# Reading a Helical Interface, Edit by Edit: A Minibinder Against a ParD Antitoxin

The target was a type II toxin-antitoxin system ParD family antitoxin from unclassified *Brevundimonas*. Proteins of this family neutralize a partner toxin in bacteria.

Target sequence: MTQFRLHPVEQAFALAKTGQYRSRSEIARAMEKSGYTMADVNQLEGTSLTRQLNGLCRAAQADMAKTAA

The binder was an 87-residue helical minibinder.

Starting binder sequence: SRRRLLIRLRRLRDNYYRTAPINRKSALALLDRFKAAVKAFGGLDEAVRIIDAAKRRVRRIPDPNDVVELLRAINQALYRIEAILEQ

Co-folded model of the target and the binder:
């Protein structure tokens, strides 16, 4: 295998950590644009994952605001 | 068969991601479930070594709640095991 795509859940958490996204929904849209399927993105559904992803999005964006201040 | 084992390992991982809080303790428990399944299959010493290395990697992550690093350790271990099982 010459190229690897991260598992959808791993990719979602990596994106959340960048601080560039506000929510799981924005991450899901970005992943579809980069070639993940609807089935892949549907793996992000669920109360536990949504809470974890949204929480990380908020934390990462707060960290970016602290750096900018 | 080796394919059935791989499907089982992937199912264990995906169920874990969907239902569990992801932290060091639960990640180590998942890796132990991988190890039990691989050992029960038999004859896969390299896969067992990969799982043990993944456990050491998880233990060395400074923050026990670093989900990104925990998922990376789990997913990379399974990618390497997949290569073995498909040979």

The site poses a mixed chemical problem. The target's Phe4, Val9, Phe13, Ala14 and Leu49 offer greasy surface, which rewards side chains that shed water. Threaded among them are the target's His7, Glu10, Lys17, Gln43, Ser48 and Gln52, which are polar or charged and lose out if buried without a partner. A binder has to satisfy both kinds of neighbor at once.

The starting design met the site mainly with two helices. On helix 1, the binder's Arg13 and Tyr17 packed against the target's His7, Tyr17 also reached Val9, and Asp14 hydrogen-bonded to His7. On helix 4, the binder's Val67, Val68 and Leu71 covered Phe13, with Leu71 also touching Val9 and Glu10. Asn75 hydrogen-bonded to Glu10, and Tyr79 lay against Phe4.

Every structure and every binding outcome described here was computed by a structure prediction model; none was measured in a laboratory.

## 1. p.Leu71Lys

What happened to predicted binding with p.Leu71Lys was that it went down, sharply, so the starting design remained the current lead. Leu71 sits on helix 4, where it packed on the target's Val9, Glu10 and Phe13. With lysine there, the model no longer settled on a reliable placement, so there were no new contacts to read. A likely reason is that a charged side chain is a poor substitute for a greasy one beside Val9 and Phe13.

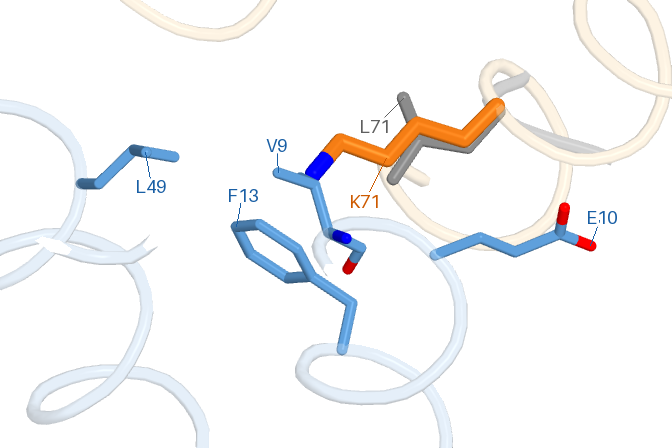
Close-up of p.Leu71Lys laid onto the earlier design's pose, with the old side chain gray, the new one orange, and the target's Val9, Glu10, Phe13 and Leu49 blue. Only one of the repeated predictions is pictured each time, with dashes for its possible hydrogen bonds; a bond that most other predictions lack is treated as absent in the text.

## 2. p.Val67Ile and p.Leu71Lys

The binder with p.Val67Ile and p.Leu71Lys was predicted to underperform the current lead by a wide margin, and the lead stood. Val67, one helical turn before Leu71, packed on the target's Phe13. Again the model gave no trustworthy pose. Since p.Leu71Lys alone had already brought a large predicted loss, this candidate says little about isoleucine at position 67.

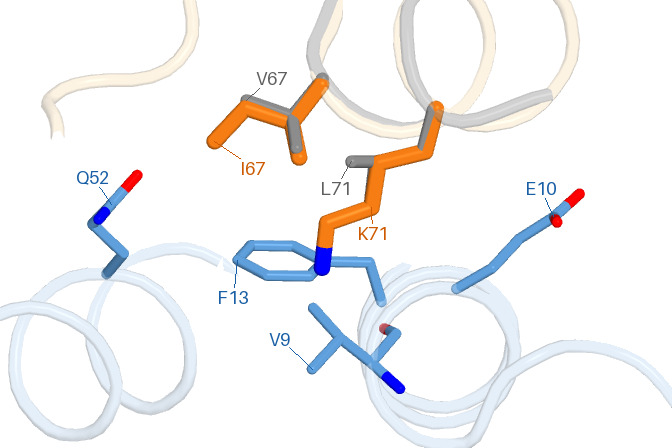
Close-up of p.Val67Ile and p.Leu71Lys laid onto the earlier design's pose, with the target's Val9, Glu10, Phe13 and Gln52.

## 3. p.Leu71Val and p.Tyr79Arg

Introducing p.Leu71Val and p.Tyr79Arg into the binder raised its predicted affinity for the target, and both edits were carried forward in a new lead. Val71 kept the contacts with the target's Val9 and Glu10 but gave up Phe13. On the same helix, Tyr79 had packed on Phe4, while Arg79 made only a slight contact with Glu10. Elsewhere, the binder's Ala20 gained backbone hydrogen bonds to Ser48 and Gln52, and its Ile22 now packed on Phe13. Those new loop contacts may have outweighed what was lost, though the two edits cannot be separated.

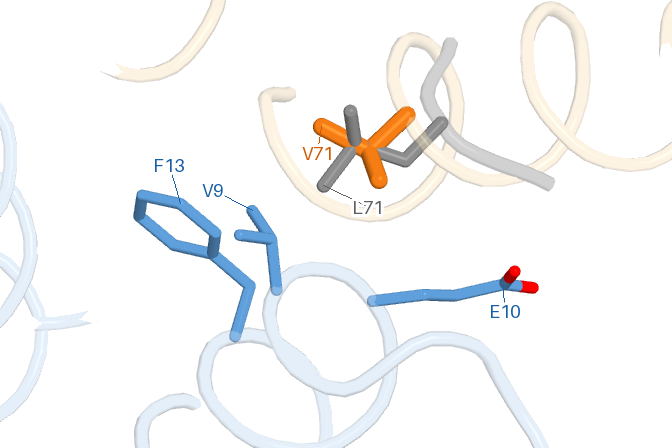
Close-up of p.Leu71Val, with the target's Val9, Glu10 and Phe13.

## 4. p.Tyr16Gly

The predicted binding call for p.Tyr16Gly against the target was a gain, and glycine 16 joined the lead. Position 16 is on helix 1, and neither the tyrosine nor the glycine held a steady contact with the target. The binder even lost Ala20's backbone hydrogen bond to Gln52 and Ile22's packing on Phe13. The contacts therefore do not explain this gain.

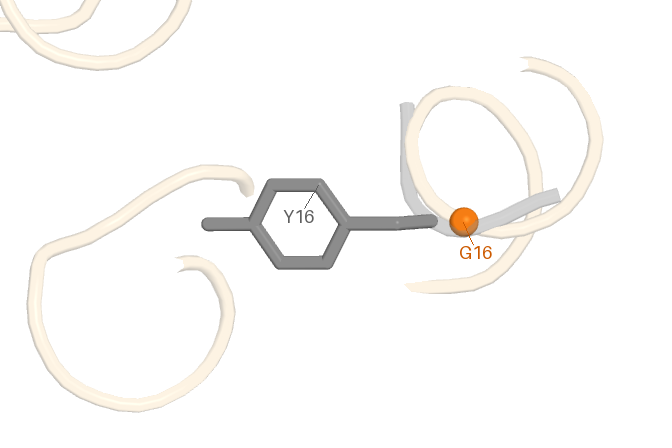
Close-up of p.Tyr16Gly, with no target residue near enough to be drawn.

## 5. p.Lys25Glu

Honestly, the p.Lys25Glu mutant looked like a wash in the predictions, and the lead was left unchanged. Residue 25 lies on helix 2 and had no lasting contact with the target before or after the edit. Reversing its charge probably mattered little because nothing on the target was close enough to respond.

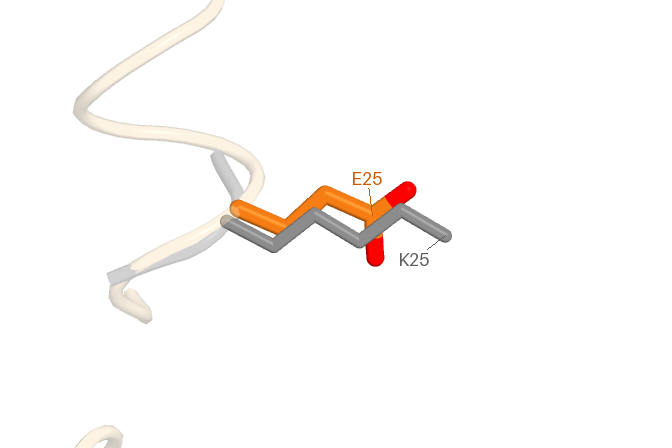
Close-up of p.Lys25Glu, with no target residue near enough to be drawn.

## 6. p.Ala20Leu, p.Pro21Thr and p.Val71Tyr

What happened to predicted binding with p.Ala20Leu, p.Pro21Thr and p.Val71Tyr was that it went down steeply, and the candidate was dropped. In the lead, loop residue Ala20 made a backbone hydrogen bond to the target's Ser48, Pro21 brushed Ser48 and Gln52, and Val71 packed on Val9 and Glu10. The model could not place the edited binder with confidence. Fitting a bulky tyrosine where valine had been may have been part of the trouble, but three edits arrived together and none can be singled out.

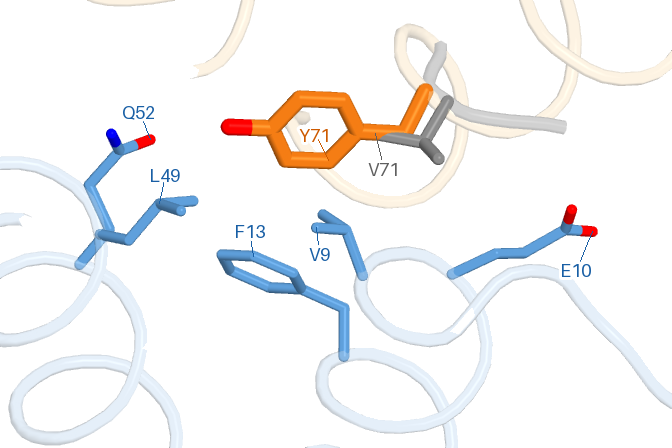
Close-up of p.Val71Tyr, with the target's Val9, Glu10, Phe13, Leu49 and Gln52.

## 7. p.Arg13Tyr and p.Arg72Lys

The binder with p.Arg13Tyr and p.Arg72Lys was predicted to fall far short of the current lead, which stayed in place. Arg13, on helix 1, grazed the target's His7. Arg72, on helix 4, packed on Glu10 and formed a salt bridge with it. Lysine keeps the positive charge at 72, so charge alone does not account for the drop. With no dependable pose and two edits at once, the cause stays open.

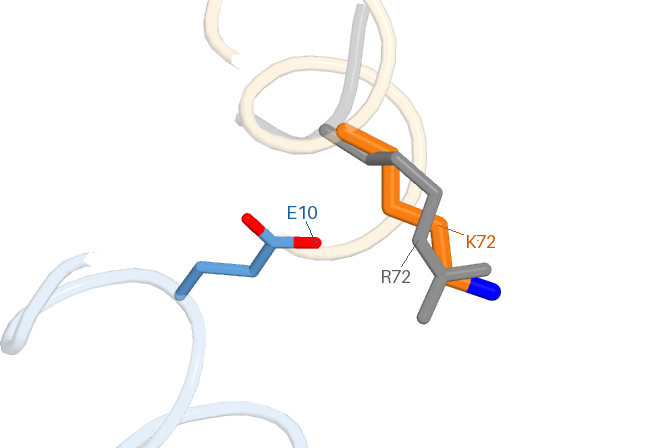
Close-up of p.Arg72Lys, with the target's Glu10.

## 8. p.Val71Met

Introducing p.Val71Met into the binder greatly lowered its predicted affinity for the target, and Val71 was retained. This was a single edit, so the loss belongs to it. Methionine is also greasy, yet the model found no convincing pose to replace valine's packing on the target's Val9 and Glu10. Hydrophobic character was evidently not enough here, and without a pose the contacts cannot say what else was missing.

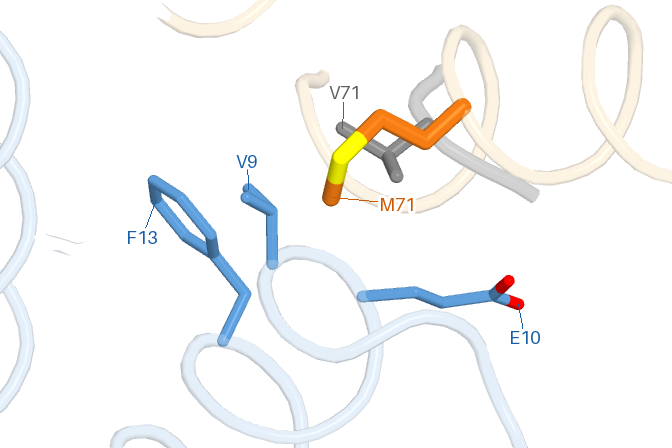
Close-up of p.Val71Met, with the target's Val9, Glu10 and Phe13.

## 9. p.Arg13His, p.Pro21Phe and p.Arg72His

The predicted binding call for p.Arg13His, p.Pro21Phe and p.Arg72His against the target was a loss, and a large one; the lead did not change. The edits touched Arg13's light contact with the target's His7, Pro21's with Ser48 and Gln52, and Arg72's salt bridge with Glu10. No confident arrangement emerged. Histidine carries a positive charge less reliably than arginine, which may have weakened the pairing with Glu10, but the three effects are entangled.

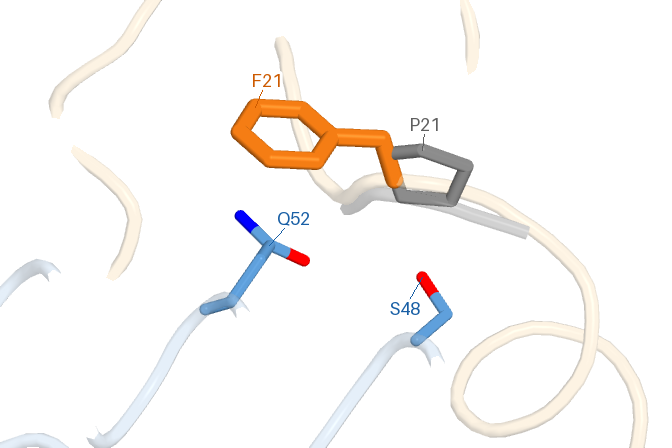
Close-up of p.Pro21Phe, with the target's Ser48 and Gln52.

## 10. p.Lys39Glu and p.Val71Leu

Honestly, the p.Lys39Glu and p.Val71Leu mutant looked like a big improvement in the predictions, and both edits entered the lead. Leu71 packed on the target's Val9, Glu10 and Phe13, recovering the Phe13 contact that valine lacked. The binder's Ile22 packed on Phe13 again too. In exchange, Ala20 lost its backbone hydrogen bond to Ser48, and Arg72 no longer packed on Glu10. Residue 39, on helix 2, had no steady target contact either way. Fuller greasy cover over Phe13 is a plausible reason, but p.Lys39Glu came along and its share is unknown.

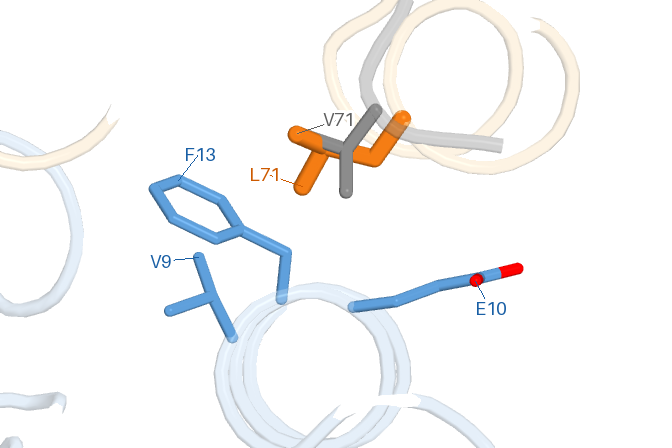
Close-up of p.Val71Leu, with the target's Val9, Glu10 and Phe13.

## 11. p.Asp14Arg, p.Arg18Glu and p.Ala20Val

What happened to predicted binding with p.Asp14Arg, p.Arg18Glu and p.Ala20Val was that it went down, and none of the three was kept. On helix 1, Asp14 had hydrogen-bonded to the target's His7; Arg14 merely grazed Gln43. Glu18 kept most of Arg18's faint contacts but not the one with Glu45, and Val20 touched the same residues as Ala20, just as lightly. The lost hydrogen bond is the clearest change, and so a possible cause, though not an isolated one.

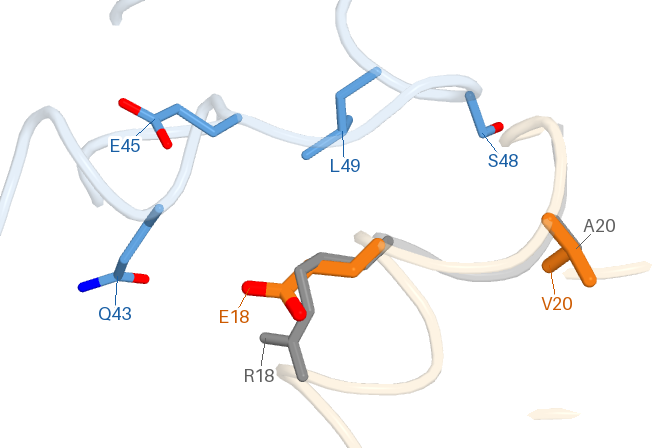
Close-up of p.Arg18Glu and p.Ala20Val, with the target's Gln43, Glu45, Ser48 and Leu49.

## 12. p.Arg13Ala

The binder with p.Arg13Ala was predicted to underperform the current lead, so Arg13 stayed. In this lead Arg13 packed on the target's His7, and alanine held no steady contact there. Ile22's packing on Phe13 disappeared as well, while Val68 gained packing on Lys17. Alanine is probably too short to replace arginine's cover over His7.

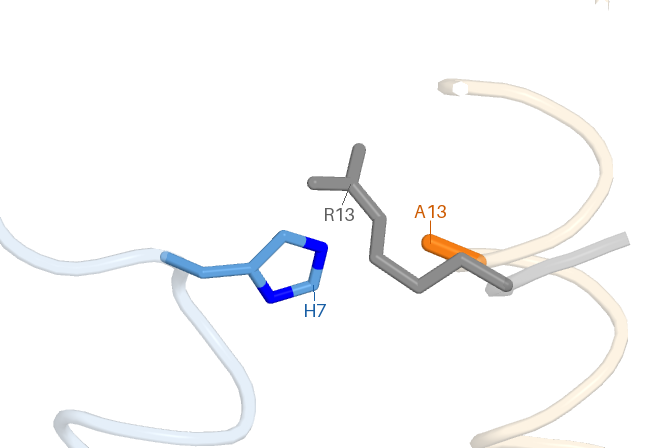
Close-up of p.Arg13Ala, with the target's His7.

## 13. p.Asp66Glu, p.Arg72Asn and p.Asn75Lys

Introducing p.Asp66Glu, p.Arg72Asn and p.Asn75Lys into the binder lowered its predicted affinity for the target, and the lead held. There were gains: Glu66 formed a salt bridge with the target's Lys17, Tyr17 packed on and hydrogen-bonded to Glu10, and Pro21 packed on Ser48. But Asn72, being uncharged, could not keep Arg72's salt bridge with Glu10. Lys75 packed on Leu6 and Glu10, replacing Asn75's packing on His7 and hydrogen bond to Glu10, and Leu71 lost Val9. The losses may have outweighed the gains, with no single edit to blame.

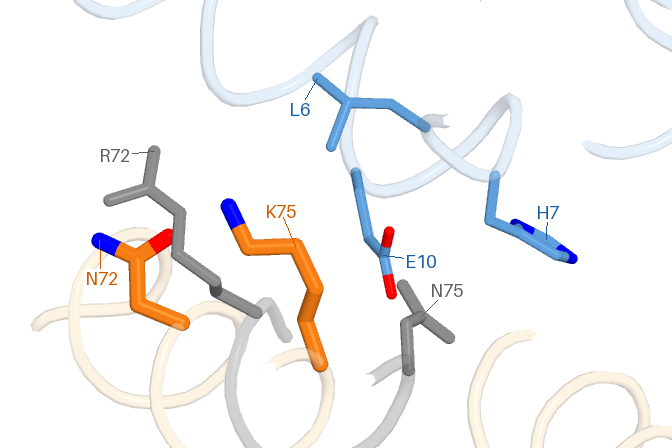
Close-up of p.Arg72Asn and p.Asn75Lys, with the target's Leu6, His7 and Glu10.

## 14. p.Arg49Ala

The predicted binding call for p.Arg49Ala against the target was no change, and the lead continued with Arg49. This helix 3 residue had no steady contact with the target, and neither did its replacement. Removing a long charged side chain likely cost little because it was not working at the interface.

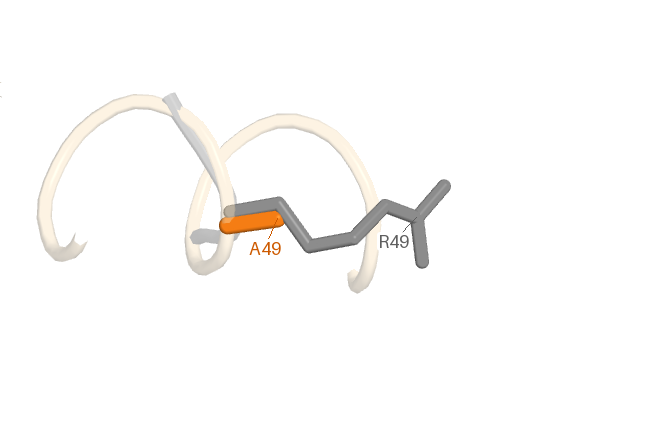
Close-up of p.Arg49Ala, with no target residue near enough to be drawn.

## 15. p.Asn15Asp, p.Phe34Met and p.Val67Ala

Honestly, the p.Asn15Asp, p.Phe34Met and p.Val67Ala mutant looked like an improvement in the predictions, and all three edits were carried forward. Ala67 still packed on the target's Phe13, despite being smaller than valine. Positions 15 on helix 1 and 34 on helix 2 had no steady target contact before or after. The listed contacts hardly changed, so they do not explain the gain or say which edit supplied it.

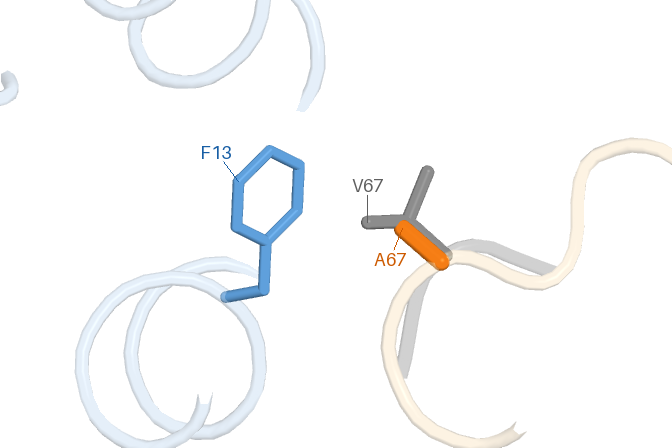
Close-up of p.Val67Ala, with the target's Phe13.

## 16. p.Tyr17Ile and p.Ile22Gln

What happened to predicted binding with p.Tyr17Ile and p.Ile22Gln was that it went down, by a lot, and the lead was unaltered. Tyr17 had packed on the target's His7 and Val9. Loop residue Ile22 had packed on Phe13 while its backbone hydrogen-bonded to Gln52. The model offered no reliable pose for the pair. Polar glutamine is a weak match for Phe13, which may have contributed, but the edits were not tested apart.

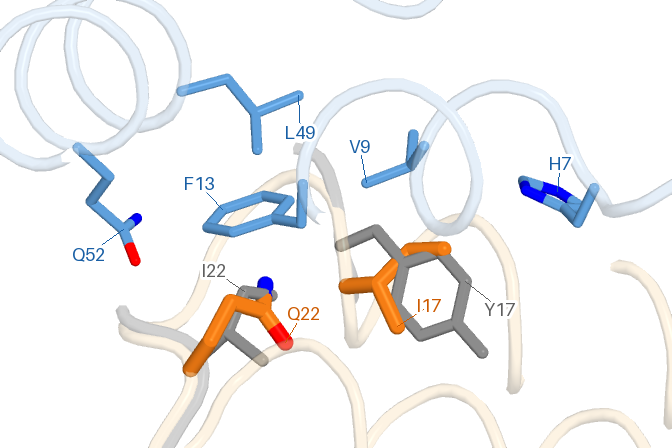
Close-up of p.Tyr17Ile and p.Ile22Gln, with the target's His7, Val9, Phe13, Leu49 and Gln52.

## 17. p.Ala20Leu and p.Leu71Ile

The binder with p.Ala20Leu and p.Leu71Ile was predicted to underperform the current lead, and neither edit was adopted. Leu20 gained a backbone hydrogen bond to the target's Gln52. Ile71 held on to Glu10 and Phe13 but lost Val9. That lost greasy contact may have counted against the candidate, though Leu20 could also have played a part.

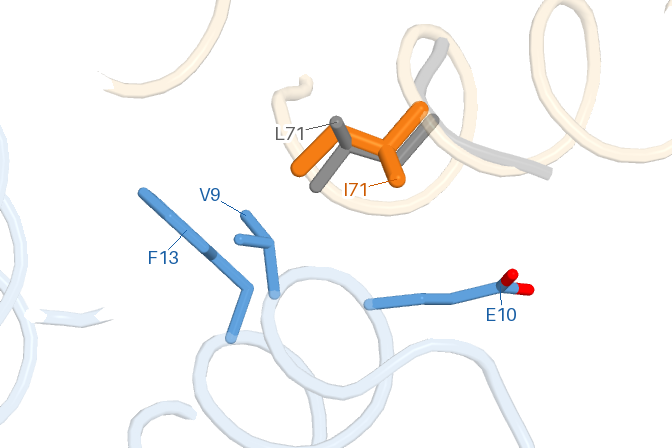
Close-up of p.Leu71Ile, with the target's Val9, Glu10 and Phe13.

## 18. p.Arg13Ser and p.Pro21Leu

Introducing p.Arg13Ser and p.Pro21Leu into the binder strongly lowered its predicted affinity for the target, and the lead was kept. Leu21 packed on the target's Gln52, and Ala20 gained a backbone hydrogen bond to the same residue. Ser13, however, no longer reached His7. Like alanine, serine is probably too small to stand in for arginine, but how much of the drop came from Leu21 is unknown.

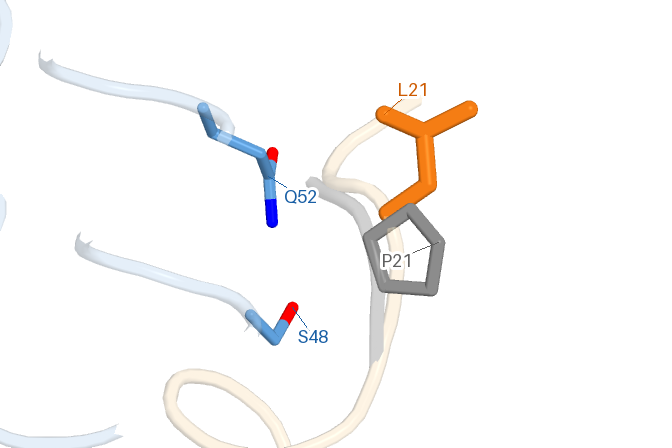
Close-up of p.Pro21Leu, with the target's Ser48 and Gln52.

## 19. p.Tyr17Asn and p.Arg79Glu

The predicted binding call for p.Tyr17Asn and p.Arg79Glu against the target was a loss, again a large one, and the lead was not replaced. Tyr17's packing on the target's His7 and Val9 shrank to faint touches by Asn17, which also skimmed Leu49. Arg79 had come to pack on Phe4 in this lead, and Glu79 had no steady contact. Small, polar asparagine likely covers Val9 less well than tyrosine, but both contacts weakened together.

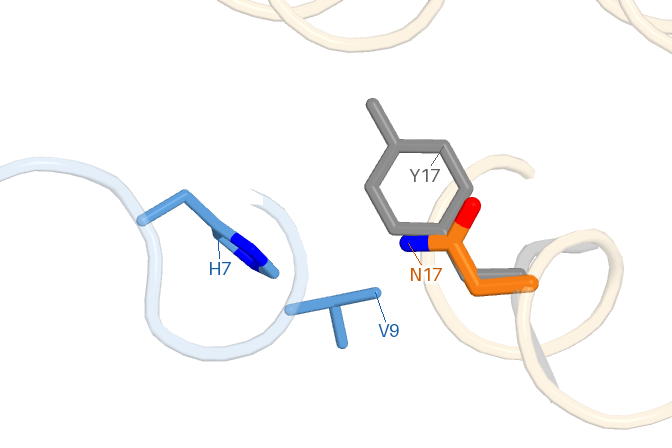
Close-up of p.Tyr17Asn, with the target's His7 and Val9.

## The final design

The best design overall was the lead established by candidate 15, predicted to bind far more strongly than the start. It differs by p.Asn15Asp, p.Tyr16Gly, p.Phe34Met, p.Lys39Glu, p.Val67Ala and p.Tyr79Arg; position 71 returned to leucine.

Final binder sequence: SRRRLLIRLRRLRDDGYRTAPINRKSALALLDRMKAAVEAFGGLDEAVRIIDAAKRRVRRIPDPNDAVELLRAINQALRRIEAILEQ

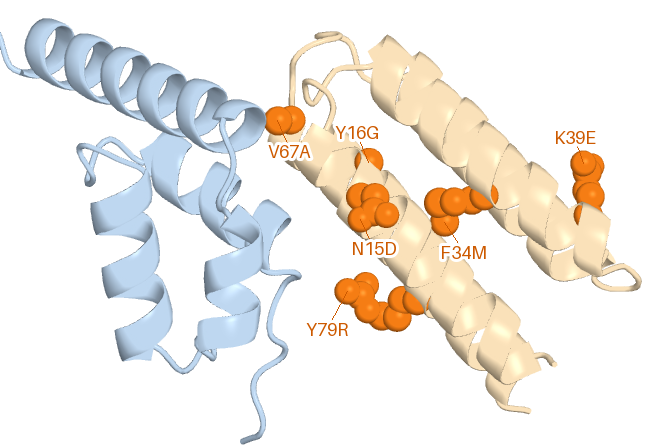
The whole final complex, with the target pale blue, the binder pale orange, and the side chains that differ from the start shown as orange spheres.

## What this target wants from a binder

The predictions favor a greasy helix 4 face against the target's Val9 and Phe13. At position 71, leucine served the final lead and valine an earlier one. Lysine and methionine each brought a large predicted loss alone, so both charge and an ill-suited greasy chain are risks; tyrosine and isoleucine appeared only in losing combinations. Ala67 and Val68 complete the cover over Phe13, as does Ile22 from the loop.

Around that core, the predictions favor polar partners. Arg72 and Asn75 answer the target's Glu10, and every candidate that altered either one lost, though always alongside other edits. Asp14 hydrogen-bonds to His7, with similar doubt about its separate worth. Arg13 has firmer support: alanine alone lowered predicted binding, and every other replacement there came in a losing combination.

Tyr17 suits His7 and Val9, and Arg79 can lie against Phe4; their replacements with asparagine and glutamate failed together, so their separate weights are unsettled.

Away from the interface, single edits at positions 25 and 49 changed little, yet p.Tyr16Gly alone helped without touching the target. Contacts are a good guide to this site, but not a complete one.